The target is a bacterial DNA-entry nuclease; the sequence may cover only one domain of it.

Target sequence: MTHDIVATISKSDFPETAQHIQDAIKNGHPDIVTISRLKATERRAESLKGIATKKGFDRDEWPMAIFKEGGKGASVRYISPSDNRGAGAAIMHALKGKLKDTRVLFRIID

The binder is an antibody Fv. H: marks its heavy chain and L: its light chain, and residues are numbered sequentially along each chain.

Starting binder: VH: QVQLQQPGAELVQPGTSVRLSCKASGYTFTSHFIHWVKQRPGQGLEWIGEIFAIPVITNYNEKFKTKATLTVDKSSSTAYMQLSSLTSEDSAVYYCTRGDKDANVFQYWGQGTLVTVSA VL: DIQMTQSPASLSASVGETVTITCRASGNVDDYVAWYQQKQGKSPQLLVYNTNTLADGVPSRFSGSESGTQYSLKINSLQPEDFGSYYCQHTLYPPYTFGSGTKLELK

Here is the predicted structure of the unmutated complex.
Amino acid sequence: MTHDIVATISKSDFPETAQHIQDAIKNGHPDIVTISRLKATERRAESLKGIATKKGFDRDEWPMAIFKEGGKGASVRYISPSDNRGAGAAIMHALKGKLKDTRVLFRIID
Amino acid sequence: QVQLQQPGAELVQPGTSVRLSCKASGYTFTSHFIHWVKQRPGQGLEWIGEIFAIPVITNYNEKFKTKATLTVDKSSSTAYMQLSSLTSEDSAVYYCTRGDKDANVFQYWGQGTLVTVSA
Amino acid sequence: DIQMTQSPASLSASVGETVTITCRASGNVDDYVAWYQQKQGKSPQLLVYNTNTLADGVPSRFSGSESGTQYSLKINSLQPEDFGSYYCQHTLYPPYTFGSGTKLELK
Repeated sequence: MTHDIVATISKSDFPETAQHIQDAIKNGHPDIVTISRLKATERRAESLKGIATKKGFDRDEWPMAIFKEGGKGASVRYISPSDNRGAGAAIMHALKGKLKDTRVLFRIID
Repeated sequence: QVQLQQPGAELVQPGTSVRLSCKASGYTFTSHFIHWVKQRPGQGLEWIGEIFAIPVITNYNEKFKTKATLTVDKSSSTAYMQLSSLTSEDSAVYYCTRGDKDANVFQYWGQGTLVTVSA
Repeated sequence: DIQMTQSPASLSASVGETVTITCRASGNVDDYVAWYQQKQGKSPQLLVYNTNTLADGVPSRFSGSESGTQYSLKINSLQPEDFGSYYCQHTLYPPYTFGSGTKLELK
């Protein structure tokens, strides 16, 4: 096994985030990611470097900046703020209490 | 500028309920958890719980799960905490604070609401 | 639940001295430890997060460190405005428990 836990994202609840993750994985981004919260701000700055904000949208990242595999070269997509923030909160809730270096397999359900 | 606005005081009767408010401004309300913290006079800080607006996600300190109920009104950017079955042990200052999205860092605090429970 | 055992409960020191306040976590918190200052009648103010990162505007005389499950806040060259209460907190997962506090009094 190359992962320690499985996390799921509901496509019915978060269609834009789920589609972005699926597309990113098809394009060669990992579906197994490693928790590394302490460097998240730096990784987010690197992943969003040169990608302008867009009114009415958030810049979604896969892998997310809370993962070691995030940062420079991450897939970035403009999605609605409600989808992005709701999915982000759900993911952070699912990962509460999981230690750094925990490997997480993400699966899209529905 | 991020602000969390709380009423200064509430005087309440034992056995009743009170709903405390925390009005957020200066940031997107639906993008962060709001946390609640209790401080009895001359004593330390106790984390009560947290709430996220959309989807509604709550986590409670087990100690408070039957005492406190957290809700939000996203149209007014206001978080609420209802305290039920009030006793003198509930007399305290109650703070709301915003968690930072990266690390649950409590940078921004309301000024606190002093709840006094007296017969 | 992770408990944060803070010491000392109170501490008296003179301006110019260096003081250290400690917290022991009852389990692994992955260095998600914050420190707060609270002046009497005021809200807590964040000093340090993630063990050793200073919050914006906090003077460099404050520093945080760790050794295993023990976390420390150090105040170099104590100033009159540094008196008040100090609290540690872990922020890894709920409940995000606080230490019992340290009251720092200037002589």

Nothing here is measured: structures and outcomes alike are computed by a structure prediction model, and whether any design really binds is unknown.

The site combines helices and loops of the nuclease. The helical part includes Ala40 to Arg44 and a stretch from Arg85 to His93, where Ala89 and Ala90 offer a small, nonpolar surface. The loops contribute Phe14, Arg37 to Lys39, Ile66 and Lys96 to Lys100. Positive charge dominates, with Arg37, Lys39, Arg44, Arg85, Lys96, Lys98 and Lys100 all nearby; Glu42 is the acidic exception. In the starting model, the heavy chain covers mainly the helices, with H:Glu50 in a salt bridge with target Lys96 and H:Asp102 in one with target Arg44. The light chain covers mainly the loops. Each mutant below is built on the best design so far, which at first is the starting binder.

With the starting binder as the baseline, H:I57L/H:K101L/L:T53R is predicted to raise affinity for the target. H:Ile57, in CDR-H2, lies against target Ala89 and His93, and H:Leu57 keeps both contacts. In CDR-H3, H:Lys101 only grazes target Met92, and H:Leu101 has no steady contact. In CDR-L2, L:Thr53 has no steady partner, whereas L:Arg53 forms a salt bridge with target Glu42. That new charge pairing may help, but the three mutations are not separated. All three are carried forward.

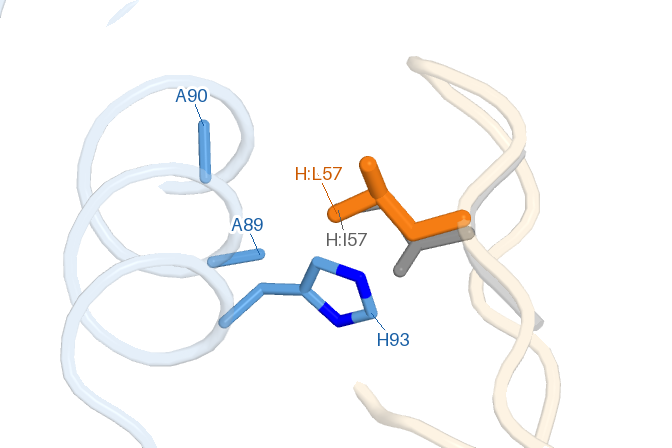
Close-up of H:I57L beside target Ala89, Ala90 and His93, with the old side chain in gray, the new one in orange and the target's residues in blue. These views use one predicted model apiece and draw its polar contacts as dashes; the text counts only contacts that most of the models share.

Taken together, H:F33L/L:D31P/L:Y96T may well bind the target far less tightly than the best design so far, by the model's prediction. H:Phe33, in CDR-H1, lightly touches target Ala89, His93 and Lys96; L:Asp31, in CDR-L1, lightly touches target Leu38; and L:Tyr96, in CDR-L3, hydrogen-bonds to target Lys96. The model cannot place the mutant reliably, so its new contacts are unknown. Losing an aromatic ring and an acidic group together could weaken the interface, but no single mutation can be blamed. The best design so far stands.

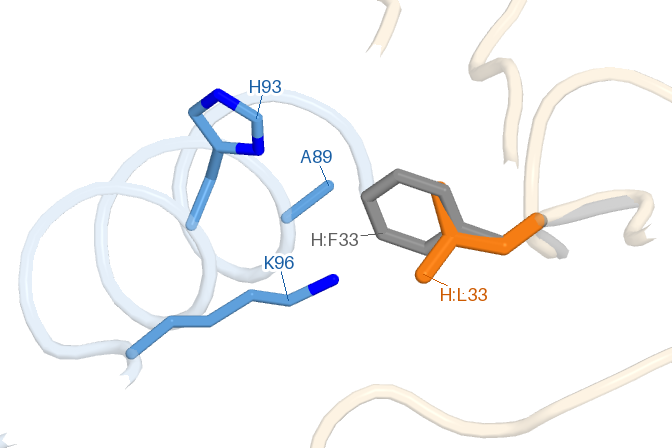
Close-up of H:F33L near target Ala89, His93 and Lys96, with the mutant laid onto the earlier design's pose.

Looking at H:L57I, the predicted binding verdict is unfavorable. This single mutation returns CDR-H2 position 57 to isoleucine. Both side chains lie against target Ala89 and His93, and H:Thr28 even gains a hydrogen bond to target Arg85. The contacts therefore do not explain the loss. The two residues are equally greasy and differ only in shape, so a subtle difference in fit is a possible reason. H:Leu57 stays.

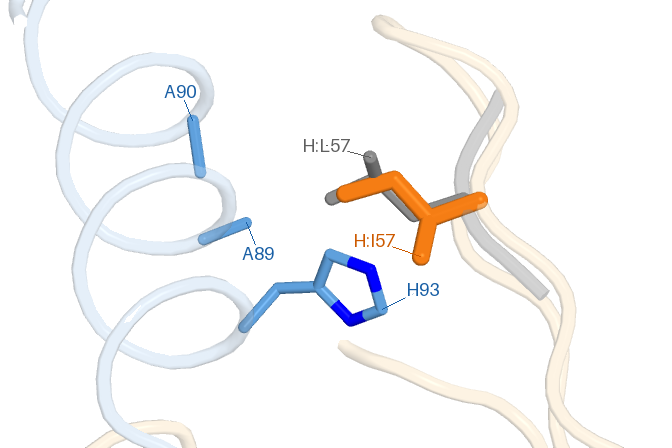
Close-up of H:L57I beside target Ala89, Ala90 and His93.

With the best design so far as the baseline, H:E50Q/H:P55N is predicted to lower affinity for the target strongly. Both positions are in CDR-H2. H:Glu50 forms a salt bridge with target Lys96, and H:Pro55 rests against target Phe14 and Gly86. No dependable pose emerges for the mutant. Glutamine is neutral and cannot keep the salt bridge, which may account for part of the drop, but the share due to H:P55N is unknown. Neither mutation is kept.

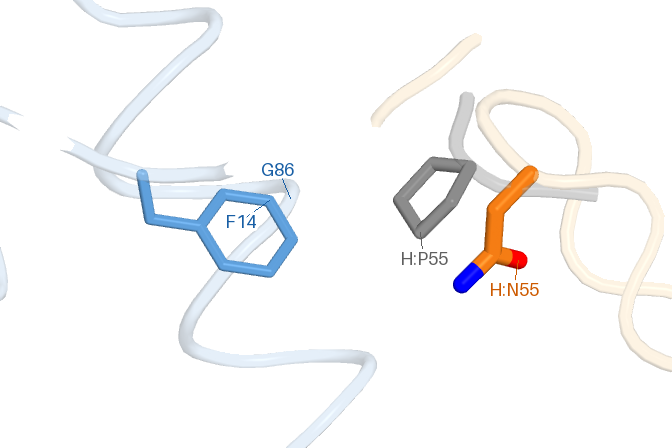
Close-up of H:P55N near target Phe14 and Gly86, with the mutant laid onto the earlier design's pose.

Taken alone, the L:Y93E mutant may well bind the target more tightly than the best design so far, as modelled. L:Tyr93, in CDR-L3, lies against target Lys96 and Gly97; L:Glu93 keeps only the glycine contact. Nearby, L:Asn28 now reaches target Leu99, and L:Leu92 contacts target Gly97, including through a hydrogen bond between backbones. No salt bridge appears, but a negative charge may still suit this lysine-rich loop. The mutation is carried forward.

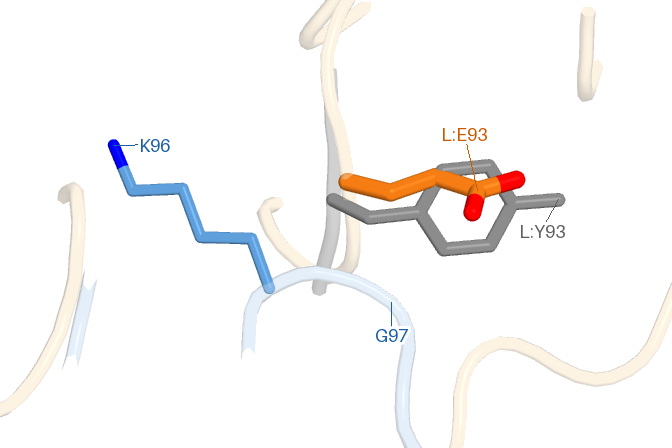
Close-up of L:Y93E near target Lys96 and Gly97.

Looking at L:D30G, the predicted binding verdict is strongly unfavorable. L:Asp30, in CDR-L1, touches target Leu99 and Lys100 and hydrogen-bonds to the backbone of Lys100. Glycine has no side chain to do either job, and the model offers no pose for the mutant that can be trusted. The loss of an acidic, hydrogen-bonding group beside a basic loop is a likely reason. L:Asp30 stays.

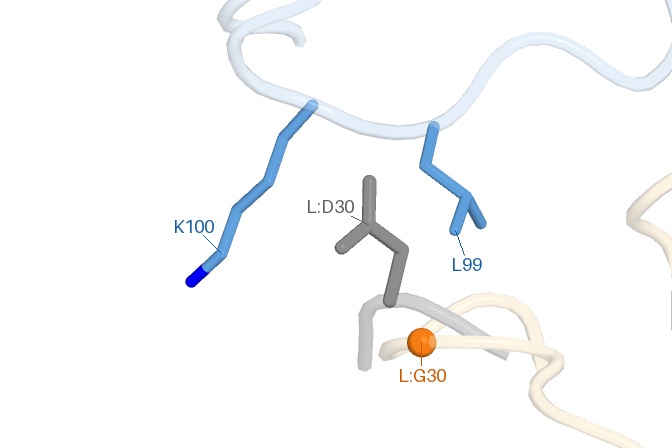
Close-up of L:D30G near target Leu99 and Lys100.

With the best design so far as the baseline, H:S31E/H:D102T is predicted to lower affinity for the target. H:Ser31, in CDR-H1, hydrogen-bonds to target Arg85, while H:Glu31 forms a salt bridge with it. In CDR-H3, H:Asp102 lightly touches target Arg37, Ile66 and Met92; H:Thr102 lightly touches Ala40 and Met92 instead. The new salt bridge does not rescue the mutant. Replacing acidic H:Asp102 on such a basic surface may be costly, though the pair cannot be untangled. Both original residues stay.

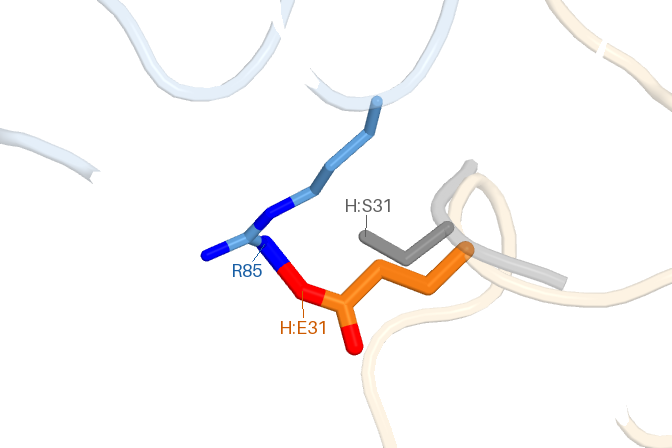
Close-up of H:S31E beside target Arg85.

Taken together, H:S31V/H:A103L/L:N28I may well bind the target less tightly than the best design so far, again as a prediction. H:Val31 still touches target Arg85 but cannot hydrogen-bond through its side chain as H:Ser31 does. In CDR-H3, position 103 moves from a slight contact with target Met92 to a slight one with Arg37. In CDR-L1, L:Ile28 keeps the contact of L:Asn28 with target Leu99, although L:Leu92 lets go of that residue. The lost polar contact at Arg85 is one plausible cause among three mutations. None is carried forward.

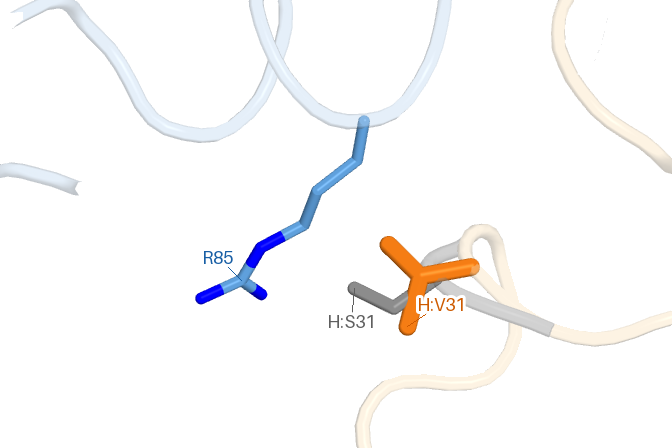
Close-up of H:S31V beside target Arg85.

Looking at H:S31T/L:R53H, the predicted binding verdict is unfavorable. H:Thr31 touches target Arg85 without the hydrogen bond that H:Ser31 makes. L:Arg53 forms a salt bridge with target Glu42 and hydrogen-bonds to the backbone of Leu38; L:His53 has no steady contact. Losing these polar interactions probably matters, but the mutant does not show which position matters more. The best design so far keeps H:Ser31 and L:Arg53.

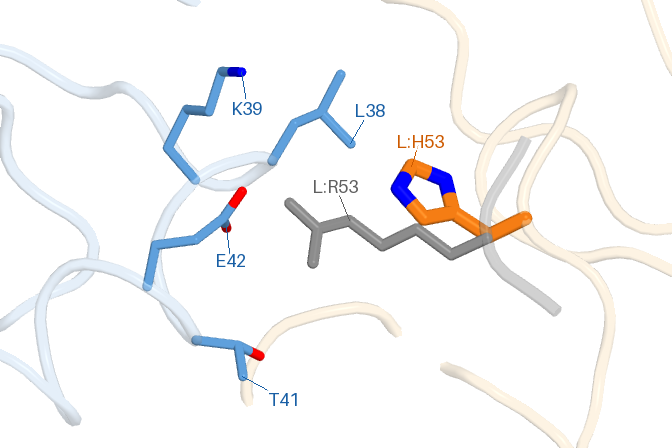
Close-up of L:R53H near target Leu38, Lys39, Thr41 and Glu42.

With the best design so far as the baseline, H:I54L/H:L57I/L:D31S is predicted to lower affinity for the target. In CDR-H2, H:Leu54 grazes target Gly86 just as H:Ile54 does, and H:Ile57 keeps the contacts of H:Leu57 with Ala89 and His93. L:Ser31 makes a fuller contact with target Leu38 than L:Asp31. Elsewhere, H:Ser31 loses its hydrogen bond to target Arg85, which may contribute. The result agrees with the single H:L57I mutant, but the other two mutations remain unresolved. All three are dropped.

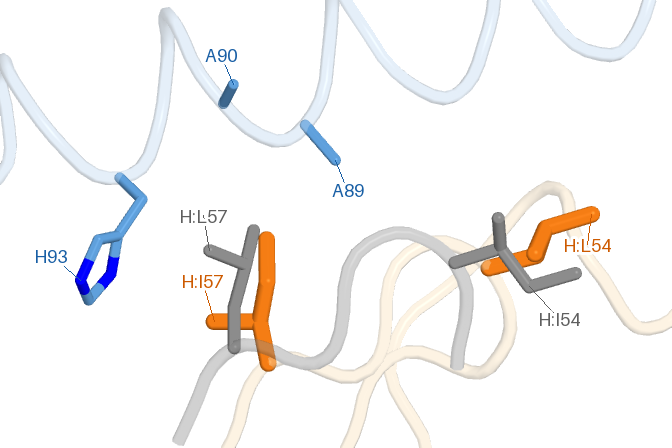
Close-up of H:L57I and H:I54L near target Ala89, Ala90 and His93.

Taken together, L:Y32M/L:L92F may well bind the target far more tightly than the best design so far, in the model's estimate. L:Tyr32, in CDR-L1, lies against target Arg37 and Leu38; L:Met32 keeps only Arg37. In CDR-L3, L:Leu92 contacts target Gly97 and Leu99 and shares a backbone hydrogen bond with Gly97. L:Phe92 gives up that bond but covers Gly97, Lys98 and Leu99. L:Asp30 also gains a salt bridge with target Arg37. Broader aromatic contact and the new charge pair may both help, though the credit cannot be divided. Both mutations are carried forward.

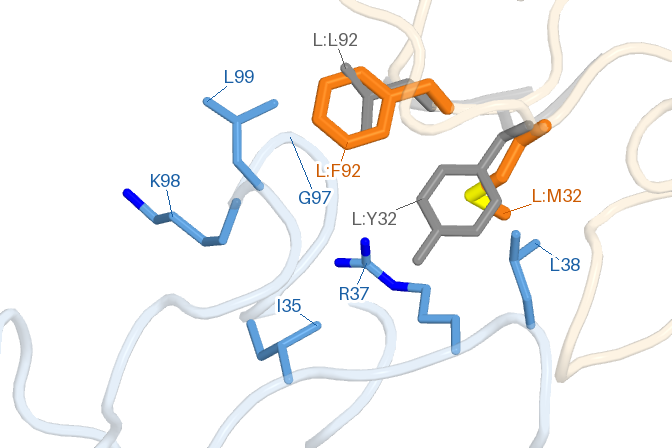
Close-up of L:L92F and L:Y32M near target Ile35, Arg37, Leu38, Gly97, Lys98 and Leu99.

Looking at L:F92Y, the predicted binding verdict is strongly unfavorable. The mutation adds only a hydroxyl to the ring at CDR-L3 position 92. L:Tyr92 hydrogen-bonds to the backbone of target Gly97 and Leu99, yet of the three residues L:Phe92 lies against, only Leu99 keeps that packing. H:Ser31 and L:Asp31 pick up extra contacts with target Arg85 and Leu38. The polar hydroxyl may suit this spot less well than a plain ring, despite the added hydrogen bonds. L:Phe92 stays.

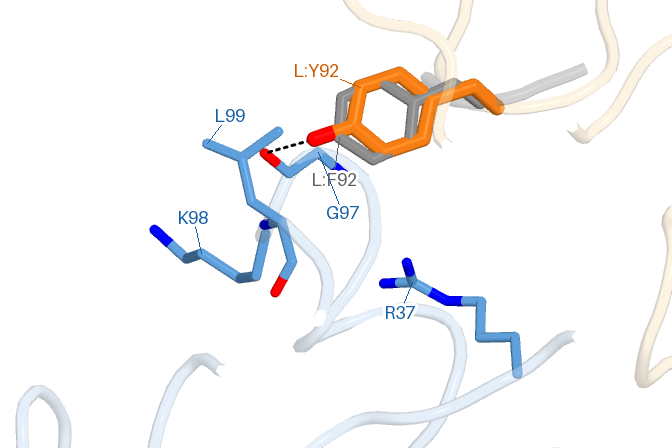
Close-up of L:F92Y near target Arg37, Gly97, Lys98 and Leu99.

With the best design so far as the baseline, H:E50D is predicted to lower affinity for the target. Aspartate keeps the negative charge and the salt bridge with target Lys96, so charge alone does not explain the loss. Its side chain is one carbon shorter, which may suit this CDR-H2 position less well. H:Ser31 also loses its hydrogen bond to target Arg85. H:Glu50 stays.

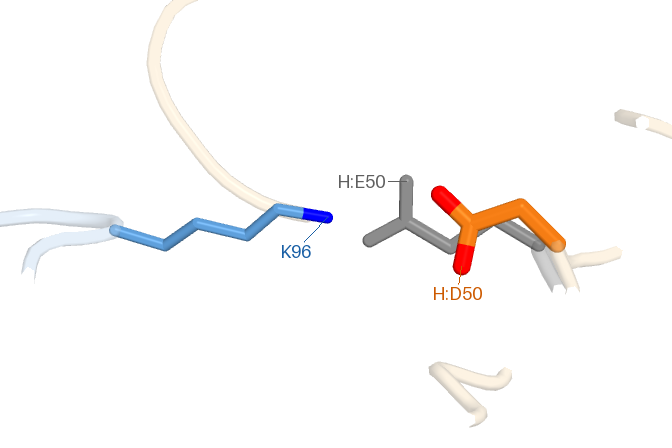
Close-up of H:E50D beside target Lys96.

Taken together, H:F52L/H:D102M may well bind the target far less tightly than the best design so far, according to the prediction. H:Leu52, in CDR-H2, still touches target Ala89 as H:Phe52 does. H:Asp102, now in a salt bridge with target Arg44, gives way to H:Met102, which lies against Ala65 and Ile66. H:Ser31, H:Pro55 and H:Leu57 each lose a contact, with target Arg85, Phe14 and Ala89 respectively. An uncharged methionine cannot replace the salt bridge, a probable part of the cost, but H:F52L may share it. Both are rejected.

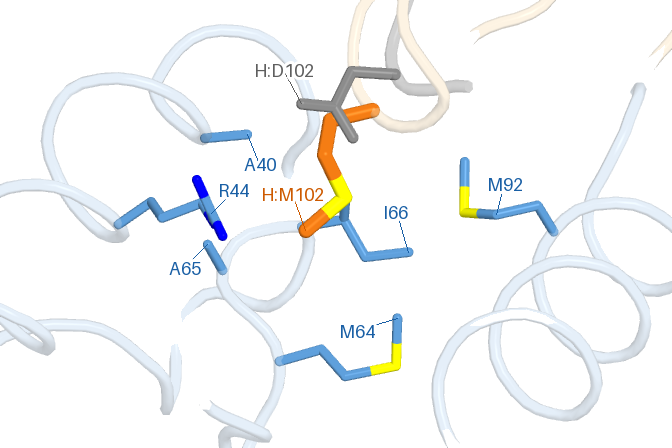
Close-up of H:D102M near target Ala40, Arg44, Met64, Ala65, Ile66 and Met92.

Looking at H:I54H/L:N28K/L:D30W, the predicted binding verdict is strongly unfavorable. H:Ile54 grazes target Gly86, and L:Asn28 touches target Leu99. L:Asp30 does more, with a salt bridge to target Arg37, contacts with Leu99 and Lys100, and a hydrogen bond to the backbone of Lys100. The mutant's pose is too uncertain to read. Removing an acid and adding a lysine beside a basic surface could well hurt, but the mutations are not tested apart. The best design so far is unchanged.

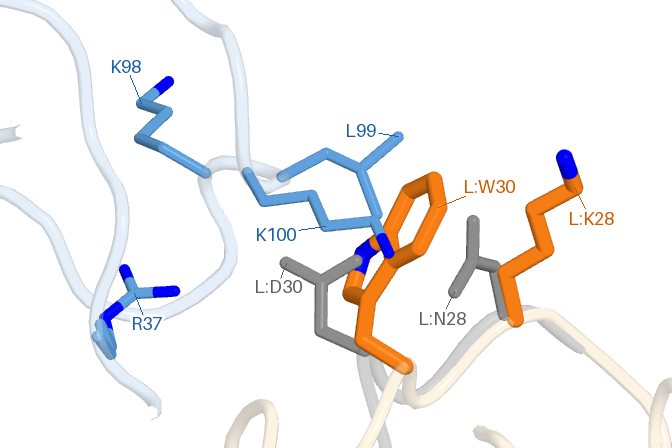
Close-up of L:D30W and L:N28K near target Arg37, Lys98, Leu99 and Lys100, with the mutant laid onto the earlier design's pose.

With the best design so far as the baseline, H:F33N/L:R53K is predicted to lower affinity for the target strongly. H:Asn33 has no steady contact where H:Phe33 lightly touches target Ala89, His93 and Lys96. L:Lys53 only brushes target Glu42, without the salt bridge or the backbone hydrogen bond to Leu38 that L:Arg53 makes. The whole pose shifts, and H:Glu50 loses its salt bridge with target Lys96. Lost polar contacts are a likely factor, though the shift prevents blaming either mutation. Neither is kept.

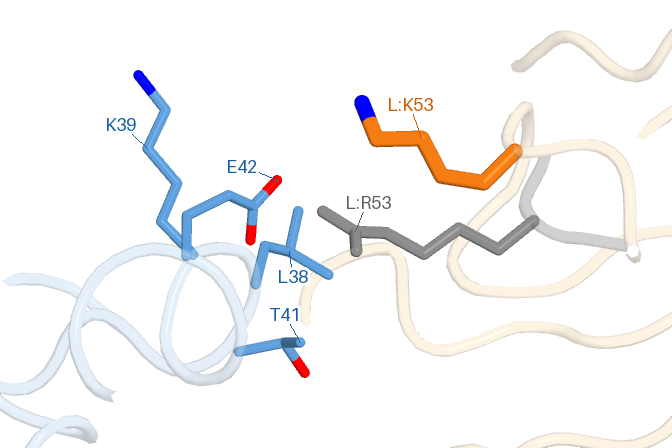
Close-up of L:R53K near target Leu38, Lys39, Thr41 and Glu42.

Taken together, H:F33W/H:L57I may well bind the target less tightly than the best design so far, as computed. H:Trp33 makes a fuller contact with target Lys96 but no longer touches Ala89 or His93, while H:Ile57 keeps the contacts of H:Leu57 with those two residues. H:Ser31 and L:Asp31 gain contacts with target Arg85 and Leu38. The contact changes give no clear reason for the drop. H:L57I is unfavorable by itself, so the effect of H:F33W stays open. Both are set aside.

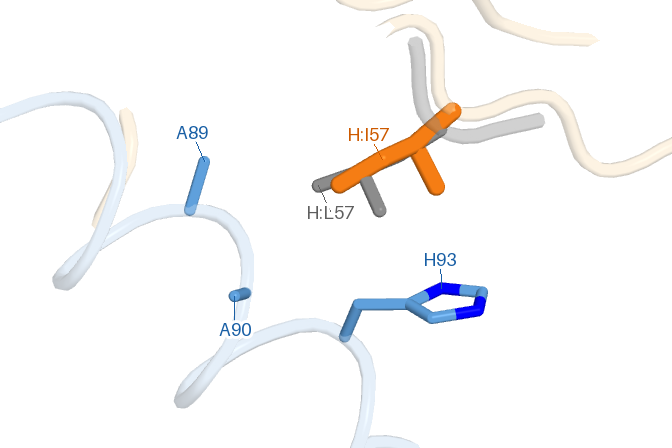
Close-up of H:L57I beside target Ala89, Ala90 and His93.

Looking at L:D30P, the predicted binding verdict is strongly unfavorable. L:Pro30 keeps only the contact with target Leu99. The salt bridge with target Arg37 and the hydrogen bond to the backbone of Lys100 are gone, as is the salt bridge between H:Asp102 and target Arg44. New contacts by H:Thr28, H:Ser31 and L:Asp31 do not make up for this. Proline carries no charge to offer Arg37, a likely reason for the loss. L:Asp30 stays.

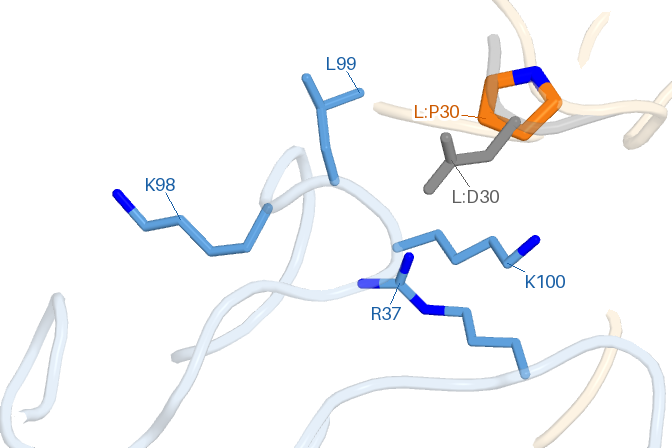
Close-up of L:D30P near target Arg37, Lys98, Leu99 and Lys100.

The best design overall is therefore the one carrying H:I57L, H:K101L, L:T53R, L:Y93E, L:Y32M and L:L92F. It is predicted to bind far more tightly than the starting binder, and its modelled interface is confident.

Final binder: VH: QVQLQQPGAELVQPGTSVRLSCKASGYTFTSHFIHWVKQRPGQGLEWIGEIFAIPVLTNYNEKFKTKATLTVDKSSSTAYMQLSSLTSEDSAVYYCTRGDLDANVFQYWGQGTLVTVSA VL: DIQMTQSPASLSASVGETVTITCRASGNVDDMVAWYQQKQGKSPQLLVYNTNRLADGVPSRFSGSESGTQYSLKINSLQPEDFGSYYCQHTFEPPYTFGSGTKLELK

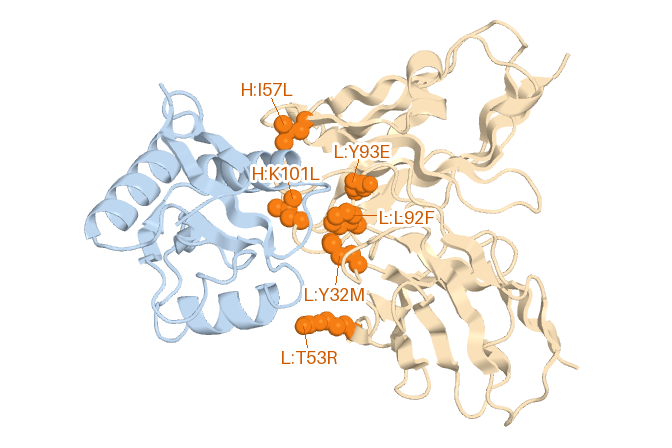
The whole final complex, with the target in pale blue, the binder in pale orange and the side chains that differ from the start as orange spheres.

What this target wants from a binder, as far as the predictions go, is acidic side chains at a few exact places, with nonpolar ones between them. The clearest case is L:30. Aspartate there serves target Arg37 and Lys100, and both glycine and proline, each tested alone, cost a great deal. At H:50 the predictions favor glutamate facing target Lys96; even aspartate, which keeps the salt bridge, does worse. At L:93 glutamate is favored over tyrosine. H:Asp102 pairs with target Arg44, and both mutants that replace it do worse, though always alongside another mutation.

Among the nonpolar positions, L:92 favors phenylalanine strongly over tyrosine against Gly97 to Leu99, and H:57 favors leucine over isoleucine against Ala89 and His93. Methionine at L:32 arrives together with L:Phe92, so its own value is unknown. H:Phe33 and H:Phe52 look worth keeping, but their replacements are tested only in combination.

Two polar positions call for similar caution. Serine at H:31 hydrogen-bonds to target Arg85, and glutamate, valine and threonine all appear in weaker mutants, never alone. Arginine at L:53 reaches target Glu42, the site's acidic exception, and the mutants with histidine or lysine there also do worse, again with a second mutation present.

The predictions therefore advise against removing the acids that face the basic loops, and against assuming that a preserved or added contact means a better binder: H:E50D keeps its salt bridge and L:F92Y gains hydrogen bonds, yet both are predicted to lose affinity.